Engineer: The target is a ROK family transcriptional regulator: MTTVDHLRQVRLGNLRTVLLALVDKPGSRADLAARTGLTKATLSNLTEPLLANGVLVEEPATLTGVGRPSKPLRFHPAGPVAIGVEVNVEHLAVEVLGLDGDTVHRHRVHADNRRATANEVLGRVVGLVEQFTGDRAVLGVGLAVPGVVHDGTVVRAPNLPNLVGEDLAAQLSSRLGREVELDNEANLAALAHLWPKHLAGEDFVHVTADVGIGAGVVLAGEVYRGVSGFAGELGHVVIERDGVECTCGSRGCVERYAGLDVMLRDAGRTHLDDLAEALRTDERARTAVREAGRALGVGLATLMNLFDVPTVVLGGSYAVLHEHLSVAIRSEMDIRVLAGGERHTRLIASPLGEFAVVRGAAGLVTRRTVQQPERLYA
The starting minibinder is: SIMDYDELENYLMEGEALIKDDDVSDEEIIKFIRKFEKRVPKALPEPRKFGYEVLNELKKKLKAR

Co-folded model of the target and the binder:
Amino acid sequence: MTTVDHLRQVRLGNLRTVLLALVDKPGSRADLAARTGLTKATLSNLTEPLLANGVLVEEPATLTGVGRPSKPLRFHPAGPVAIGVEVNVEHLAVEVLGLDGDTVHRHRVHADNRRATANEVLGRVVGLVEQFTGDRAVLGVGLAVPGVVHDGTVVRAPNLPNLVGEDLAAQLSSRLGREVELDNEANLAALAHLWPKHLAGEDFVHVTADVGIGAGVVLAGEVYRGVSGFAGELGHVVIERDGVECTCGSRGCVERYAGLDVMLRDAGRTHLDDLAEALRTDERARTAVREAGRALGVGLATLMNLFDVPTVVLGGSYAVLHEHLSVAIRSEMDIRVLAGGERHTRLIASPLGEFAVVRGAAGLVTRRTVQQPERLYA
Amino acid sequence: SIMDYDELENYLMEGEALIKDDDVSDEEIIKFIRKFEKRVPKALPEPRKFGYEVLNELKKKLKAR
Repeated sequence: MTTVDHLRQVRLGNLRTVLLALVDKPGSRADLAARTGLTKATLSNLTEPLLANGVLVEEPATLTGVGRPSKPLRFHPAGPVAIGVEVNVEHLAVEVLGLDGDTVHRHRVHADNRRATANEVLGRVVGLVEQFTGDRAVLGVGLAVPGVVHDGTVVRAPNLPNLVGEDLAAQLSSRLGREVELDNEANLAALAHLWPKHLAGEDFVHVTADVGIGAGVVLAGEVYRGVSGFAGELGHVVIERDGVECTCGSRGCVERYAGLDVMLRDAGRTHLDDLAEALRTDERARTAVREAGRALGVGLATLMNLFDVPTVVLGGSYAVLHEHLSVAIRSEMDIRVLAGGERHTRLIASPLGEFAVVRGAAGLVTRRTVQQPERLYA
Repeated sequence: SIMDYDELENYLMEGEALIKDDDVSDEEIIKFIRKFEKRVPKALPEPRKFGYEVLNELKKKLKAR
């Protein structure tokens, strides 16, 4: 590697460091120099091209206490955006996201994707993206799907089998004229809790229930996907060797005891909102949620004993039912997690609601851009 | 004035081309060294070492001739 190549690597590494600091919060060149350990001269050199091309903007001077007023740098509000798209069984969602994590647009529509071909689903996605893109420069498109993704291809999707084996990223990229990156919805929901703001502040497992149980595992600040994309299949961890038959072909999977469908059935309810309201007074509903929480707690305790992860983030329906679920989950974890006497695992309810997946899809693109920032100089 | 990343890169590219050129004159190498030596102390602190690396290789090339 030549000396010129080494110089280019140092420059890009320093640019990445500055952009990560700006994702955290705006700052003057002096503030960023202090926060990053780079000199003000280096900050000015790295940021001037991004000011000139509209990626960054300099805000008016503000008084920062003792000393001179400072002019903070930030990502330009009219600057380039990432597009996140979520494809699910009965809906599509789109999010247009700035590099600083500001949501420009966010929209969800009903769509029966179960009965559509992959080509028809992509046609719906193109229409949605074109409706919300406007005239902004686009960094790329992140695509979330309810299936296992390996090497850019959906390899398993029980709830949308029409997507399996299709090169969705390449087909969508061709139709949009933009780079497309594809990932599993559970991994992208986890990413949304890691980036651009780390909501847990440490490694975590994000777990949610909708059609089934989805989980994403964050280790060493990264979403862990495994060798073939099957990491984090908490819903199929066996908690009862000779238990209830699962559609995956196994028996006793957590999903068959803790899924939203199971809680609704056992509570005699048909909708999450009805179940959530019933927990105020209905002992059948309380029992159904308590038993699901115990089953989920057994599965989570197994995962904690394997990975020693300090935090569980309860998403989706589990966030809605958090107060009742957490008691049962903690009860099982207290007696099953070996590290329990050494460290108390945190249980938190996700604040992101129904847009966690599509936010993570857009975040996949913004995170990639900040990590590989040379494109922003164009 | 400070030597930014672009200016330093241009000097490094020119210096590396001189290192690789078996037919370049000593006079051309010496002229480049004198020009570049004045600027390297003004380089941004983090990459400044790359300037000295290229200068040292050029000086070694002159001594080998």
How does it sit?

Analyst: Its first helix lies against the target's N-terminal helix. Binder Y5, L8, E9 and L12 gather around target L7, joined by P47 from a loop and F50 from helix 3. Binder D6 and E9 form salt bridges with target R11 and R8, respectively, while binder residues 44 to 46 meet a second patch, from target T39 to N45. All structures and binding changes here are computed, and none is confirmed by measurement.

Engineer: The first trial is P45→E in the binder. Is binding up, down or flat?

Analyst: Up, by prediction. The loop proline rests against target T39, whereas glutamate only grazes it, and binder E16 gains packing against target T3. Removing the rigid proline may let the binder settle differently. E45 enters the parent sequence.

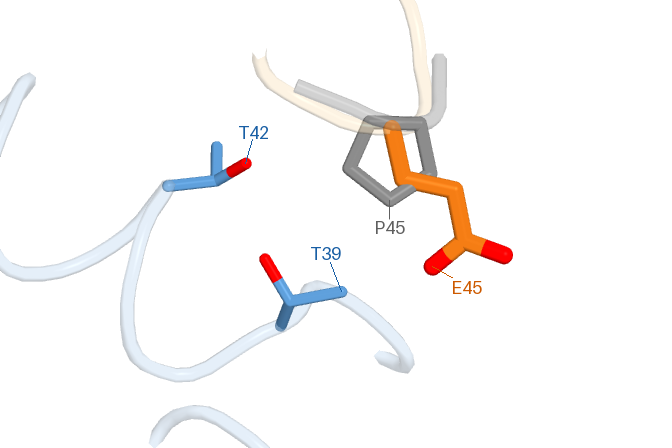
P45→E beside target T39 and T42, with the old side chain gray, the new one orange and target residues blue. The close-ups each come from a single predicted structure, whose polar contacts are dashed; some don't hold up in repeat predictions, and the text doesn't count them.

Engineer: Which binds more tightly, an E45→D variant or the parent sequence?

Analyst: Neither; they look equivalent in the model. The shorter aspartate restores packing against target T39 without evident benefit, so E45 stays.

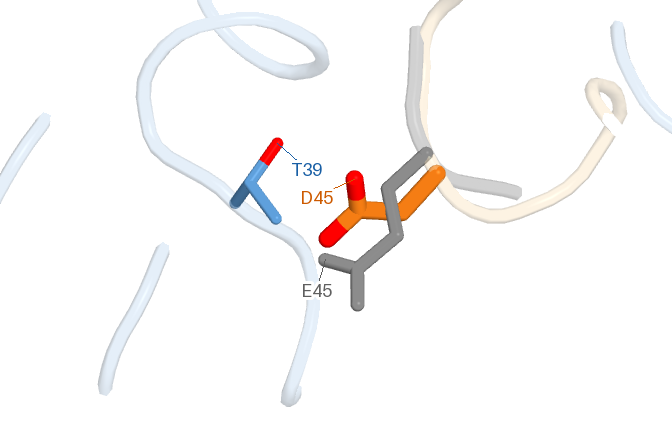
E45→D beside target T39.

Engineer: How does Y5→F with M13→K stack up against the parent sequence?

Analyst: Ahead of it in predicted binding. In helix 1, phenylalanine keeps tyrosine's packing against target L7, R11 and L46, but loses the N45 contact and, lacking a hydroxyl, the hydrogen bond to N14. Lysine lies against target V4 as methionine does, while bringing a positive charge near target R8. These contacts don't explain the gain, and neither mutation can be credited alone. Both carry forward.

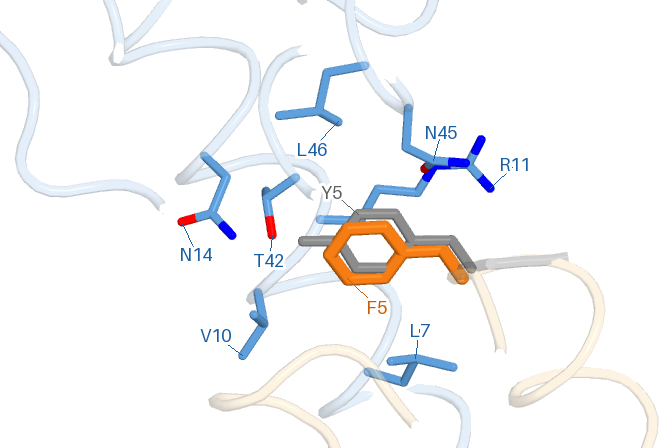
Y5→F among target L7, R11, N14, N45 and L46.

Engineer: Does E16→D with K35→R improve complementarity?

Analyst: No, predicted binding worsens sharply. Binder E16 hydrogen-bonds to target T3 and to the backbone of T3 and V4, whereas aspartate only skims T2, T3 and V4. Position 35, in binder helix 2, has no lasting target contact with either side chain. This trial cannot separate their effects, and both are dropped.

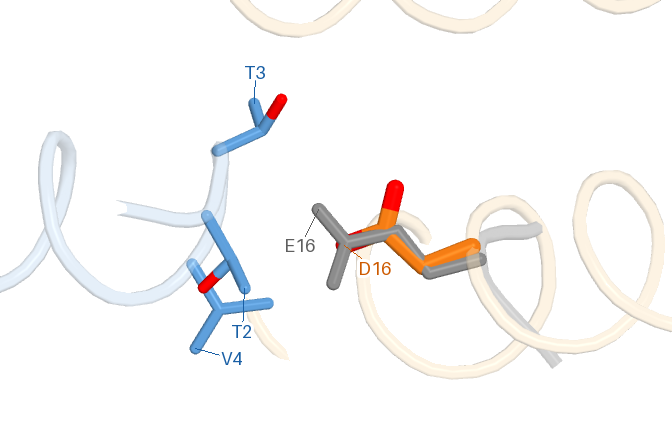
E16→D beside target T2, T3 and V4.

Engineer: Should I expect E53→K to leave binding intact, or change it?

Analyst: Expect it to stay intact. Either side chain at this helix 3 position only brushes target T3, which may be why reversing the charge matters little. The parent sequence keeps E53.

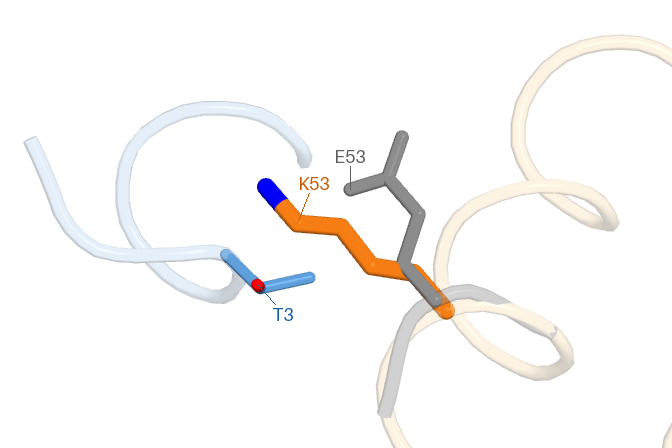
E53→K beside target T3.

Engineer: Does F5→H with L8→E strengthen or weaken the complex?

Analyst: It is predicted to weaken it greatly. Binder F5 and L8 both touch target L7, and F5 also reaches R11 and L46. The variant cannot be placed reliably, so its contacts are unknown. Polar side chains probably suit this hydrophobic patch poorly, though either mutation could be responsible. Neither is kept.

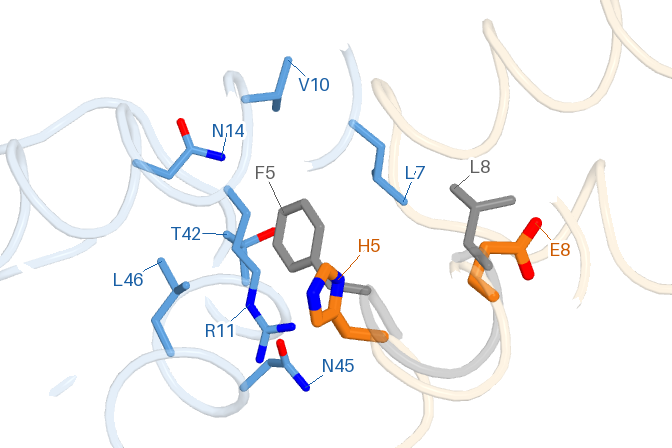
F5→H and L8→E, overlaid on the parent's pose, near target L7, R11 and L46.

Engineer: With E16→D alone, is binding up, down or flat?

Analyst: Flat, as computed. Aspartate again gives up the hydrogen bonds to target T3 and V4, so these appear dispensable. The earlier pair's loss therefore points to K35→R or to the combination, for reasons the contacts don't reveal. E16 stays.

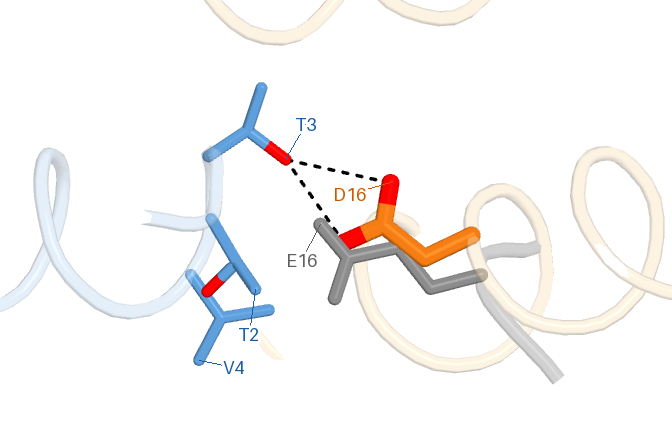
E16→D near target T2, T3 and V4.

Engineer: Compare D6→Y with the parent sequence: which binds more tightly?

Analyst: The parent sequence, by a wide predicted margin, so D6 remains. This helix 1 aspartate pairs with target R11, and neutral tyrosine cannot form that salt bridge. The variant has no dependable pose, suggesting that the charge pair helps anchor the helix.

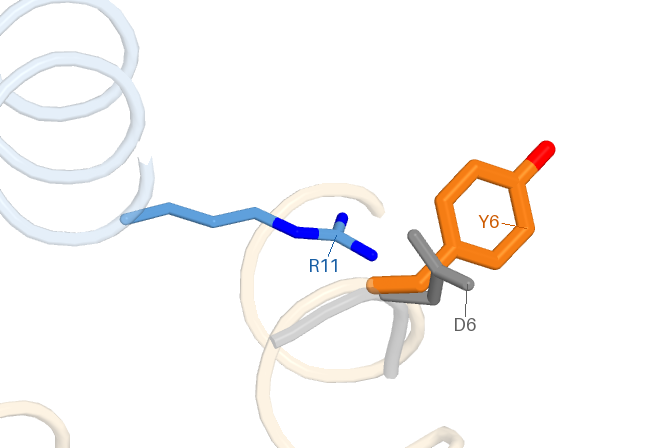
D6→Y, overlaid on the parent's pose, beside target R11.

Engineer: How does D4→N with D6→Y stack up?

Analyst: Far behind in modelled binding. Binder loop position 4 grazes target N45 either way, while Y6 loses the salt bridge and finds no steady partner. Binder E9 picks up a bridge to target R11, and F5 gains contact with target N45, but apparently these don't compensate. Both mutations are discarded.

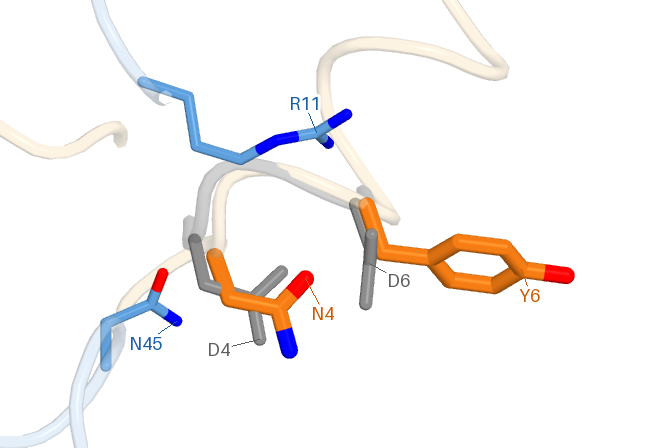
D6→Y and D4→N near target R11 and N45.

Engineer: Does E45→D improve complementarity now that the binder has F5 and K13?

Analyst: No, predicted binding is essentially unchanged. Both acids make only glancing contact with target T39, so their length seems unimportant. E45 is retained.

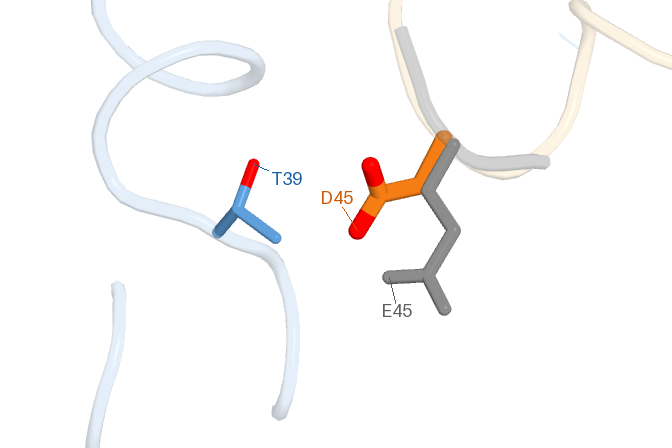
E45→D near target T39.

Engineer: Should I expect L44→K to leave binding intact, or change it?

Analyst: Expect a large change for the worse. This loop leucine sits against target A41, and the lysine variant's placement is uncertain. Alanine's methyl group offers nothing to offset the cost of burying a charge, which may explain the loss. L44 stays.

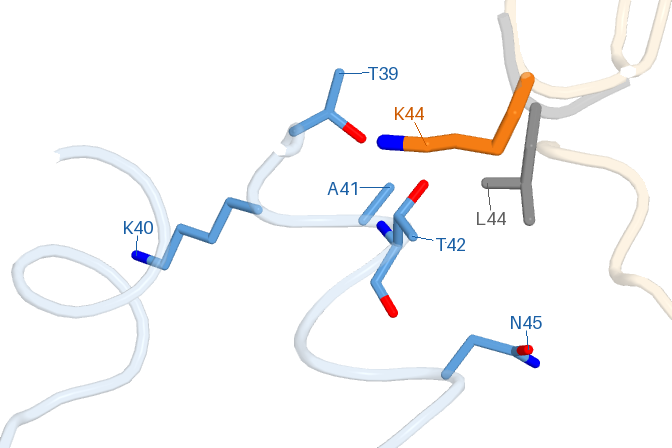
L44→K, overlaid on the parent's pose, near target K40, A41, T42 and N45.

Engineer: Does E9→I strengthen or weaken the complex?

Analyst: It weakens it severely in the prediction. Binder E9 lies along target V4, L7 and R8 and forms a salt bridge with R8. Isoleucine offers hydrophobic surface but no charge, and no reliable pose emerges. Hydrophobicity alone seems insufficient here, and the mutation is dropped.

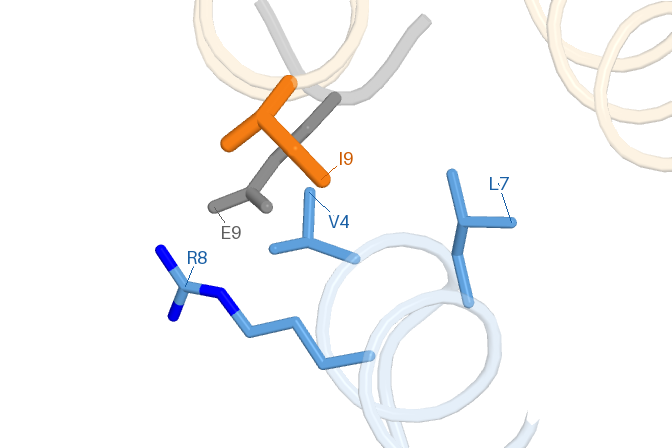
E9→I among target V4, L7 and R8.

Engineer: And binding after E9→R: up, down or flat?

Analyst: Far down, by prediction, again without a trustworthy pose. Arginine would replace the attraction to target R8 with repulsion. Both substitutions are consistent with a need for negative charge here, and E9 remains.

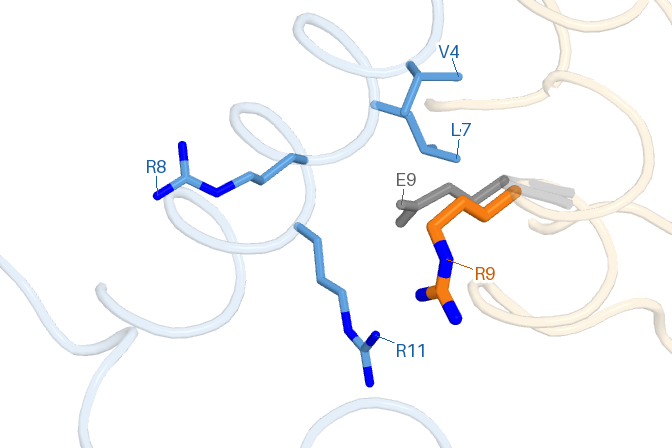
E9→R among target V4, L7, R8 and R11.

Engineer: Which binds more tightly, L12→H or the parent sequence?

Analyst: The parent sequence is predicted to bind much more tightly. From helix 1, L12 covers target T3, V4 and L7. The variant's contacts are unresolved, but histidine's flat, polar ring plausibly fits this largely nonpolar surface less well. L12 is kept.

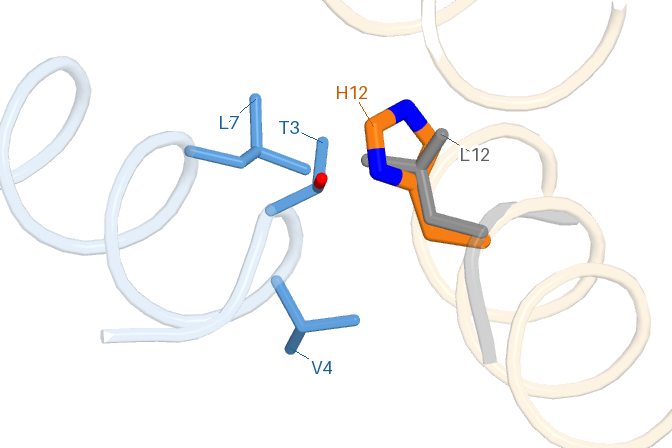
L12→H, overlaid on the parent's pose, near target T3, V4 and L7.

Engineer: How does P47→I stack up against the parent sequence?

Analyst: Ahead of it on computed binding. Both residues pack against target L7, and the new contacts appear elsewhere: binder F5 and L44 reach target T42, and binder E46 hydrogen-bonds to target T39. Isoleucine may free the loop's backbone while preserving its hydrophobic contact. It carries forward.

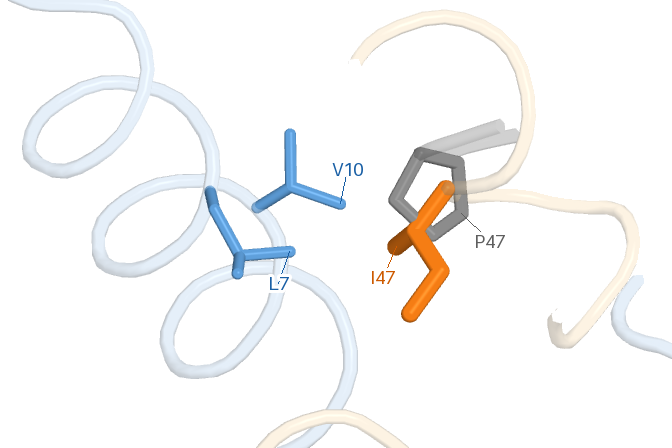
P47→I beside target L7 and V10.

Engineer: Which design is best overall?

Analyst: The one combining Y5→F, M13→K, P45→E and P47→I: SIMDFDELENYLKEGEALIKDDDVSDEEIIKFIRKFEKRVPKALEEIRKFGYEVLNELKKKLKAR
Its predicted binding is far better than the starting design's, and its interface is modelled with confidence.

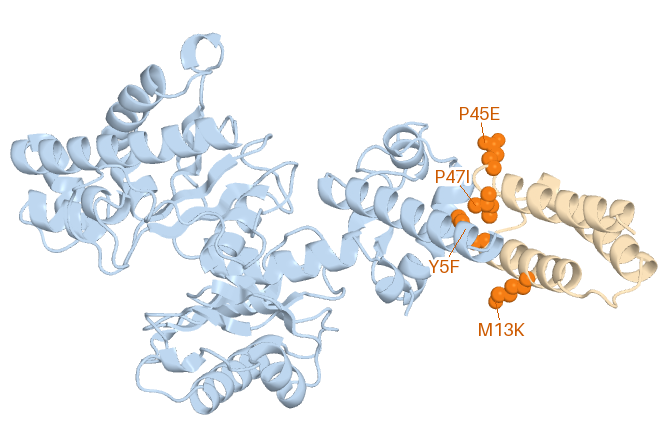
The final complex, with the target pale blue, the binder pale orange and side chains that differ from the start as orange spheres.

Engineer: What does this target want from a binder?

Analyst: The predictions favor a hydrophobic cluster around target L7, with acids alongside. Binder F5, L8, L12, I47 and F50 supply the cluster, although F5 and L8 are never varied alone and F50 is untested. Binder D6 and E9 supply the negative charges facing target R11 and R8.

In the binder's loop, they favor nonpolar L44 against target A41, an acid of either length over proline at 45, and isoleucine over proline at 47. Binder E46, also untested, adds hydrogen bonds to target T39 and T42. Binder position 16 tolerates a shorter acid, and 53 a reversed charge.

The models argue against removing the acids at 6 and 9, putting polar or charged side chains at 12, at 44 or at 5 and 8 together, and combining E16→D with K35→R.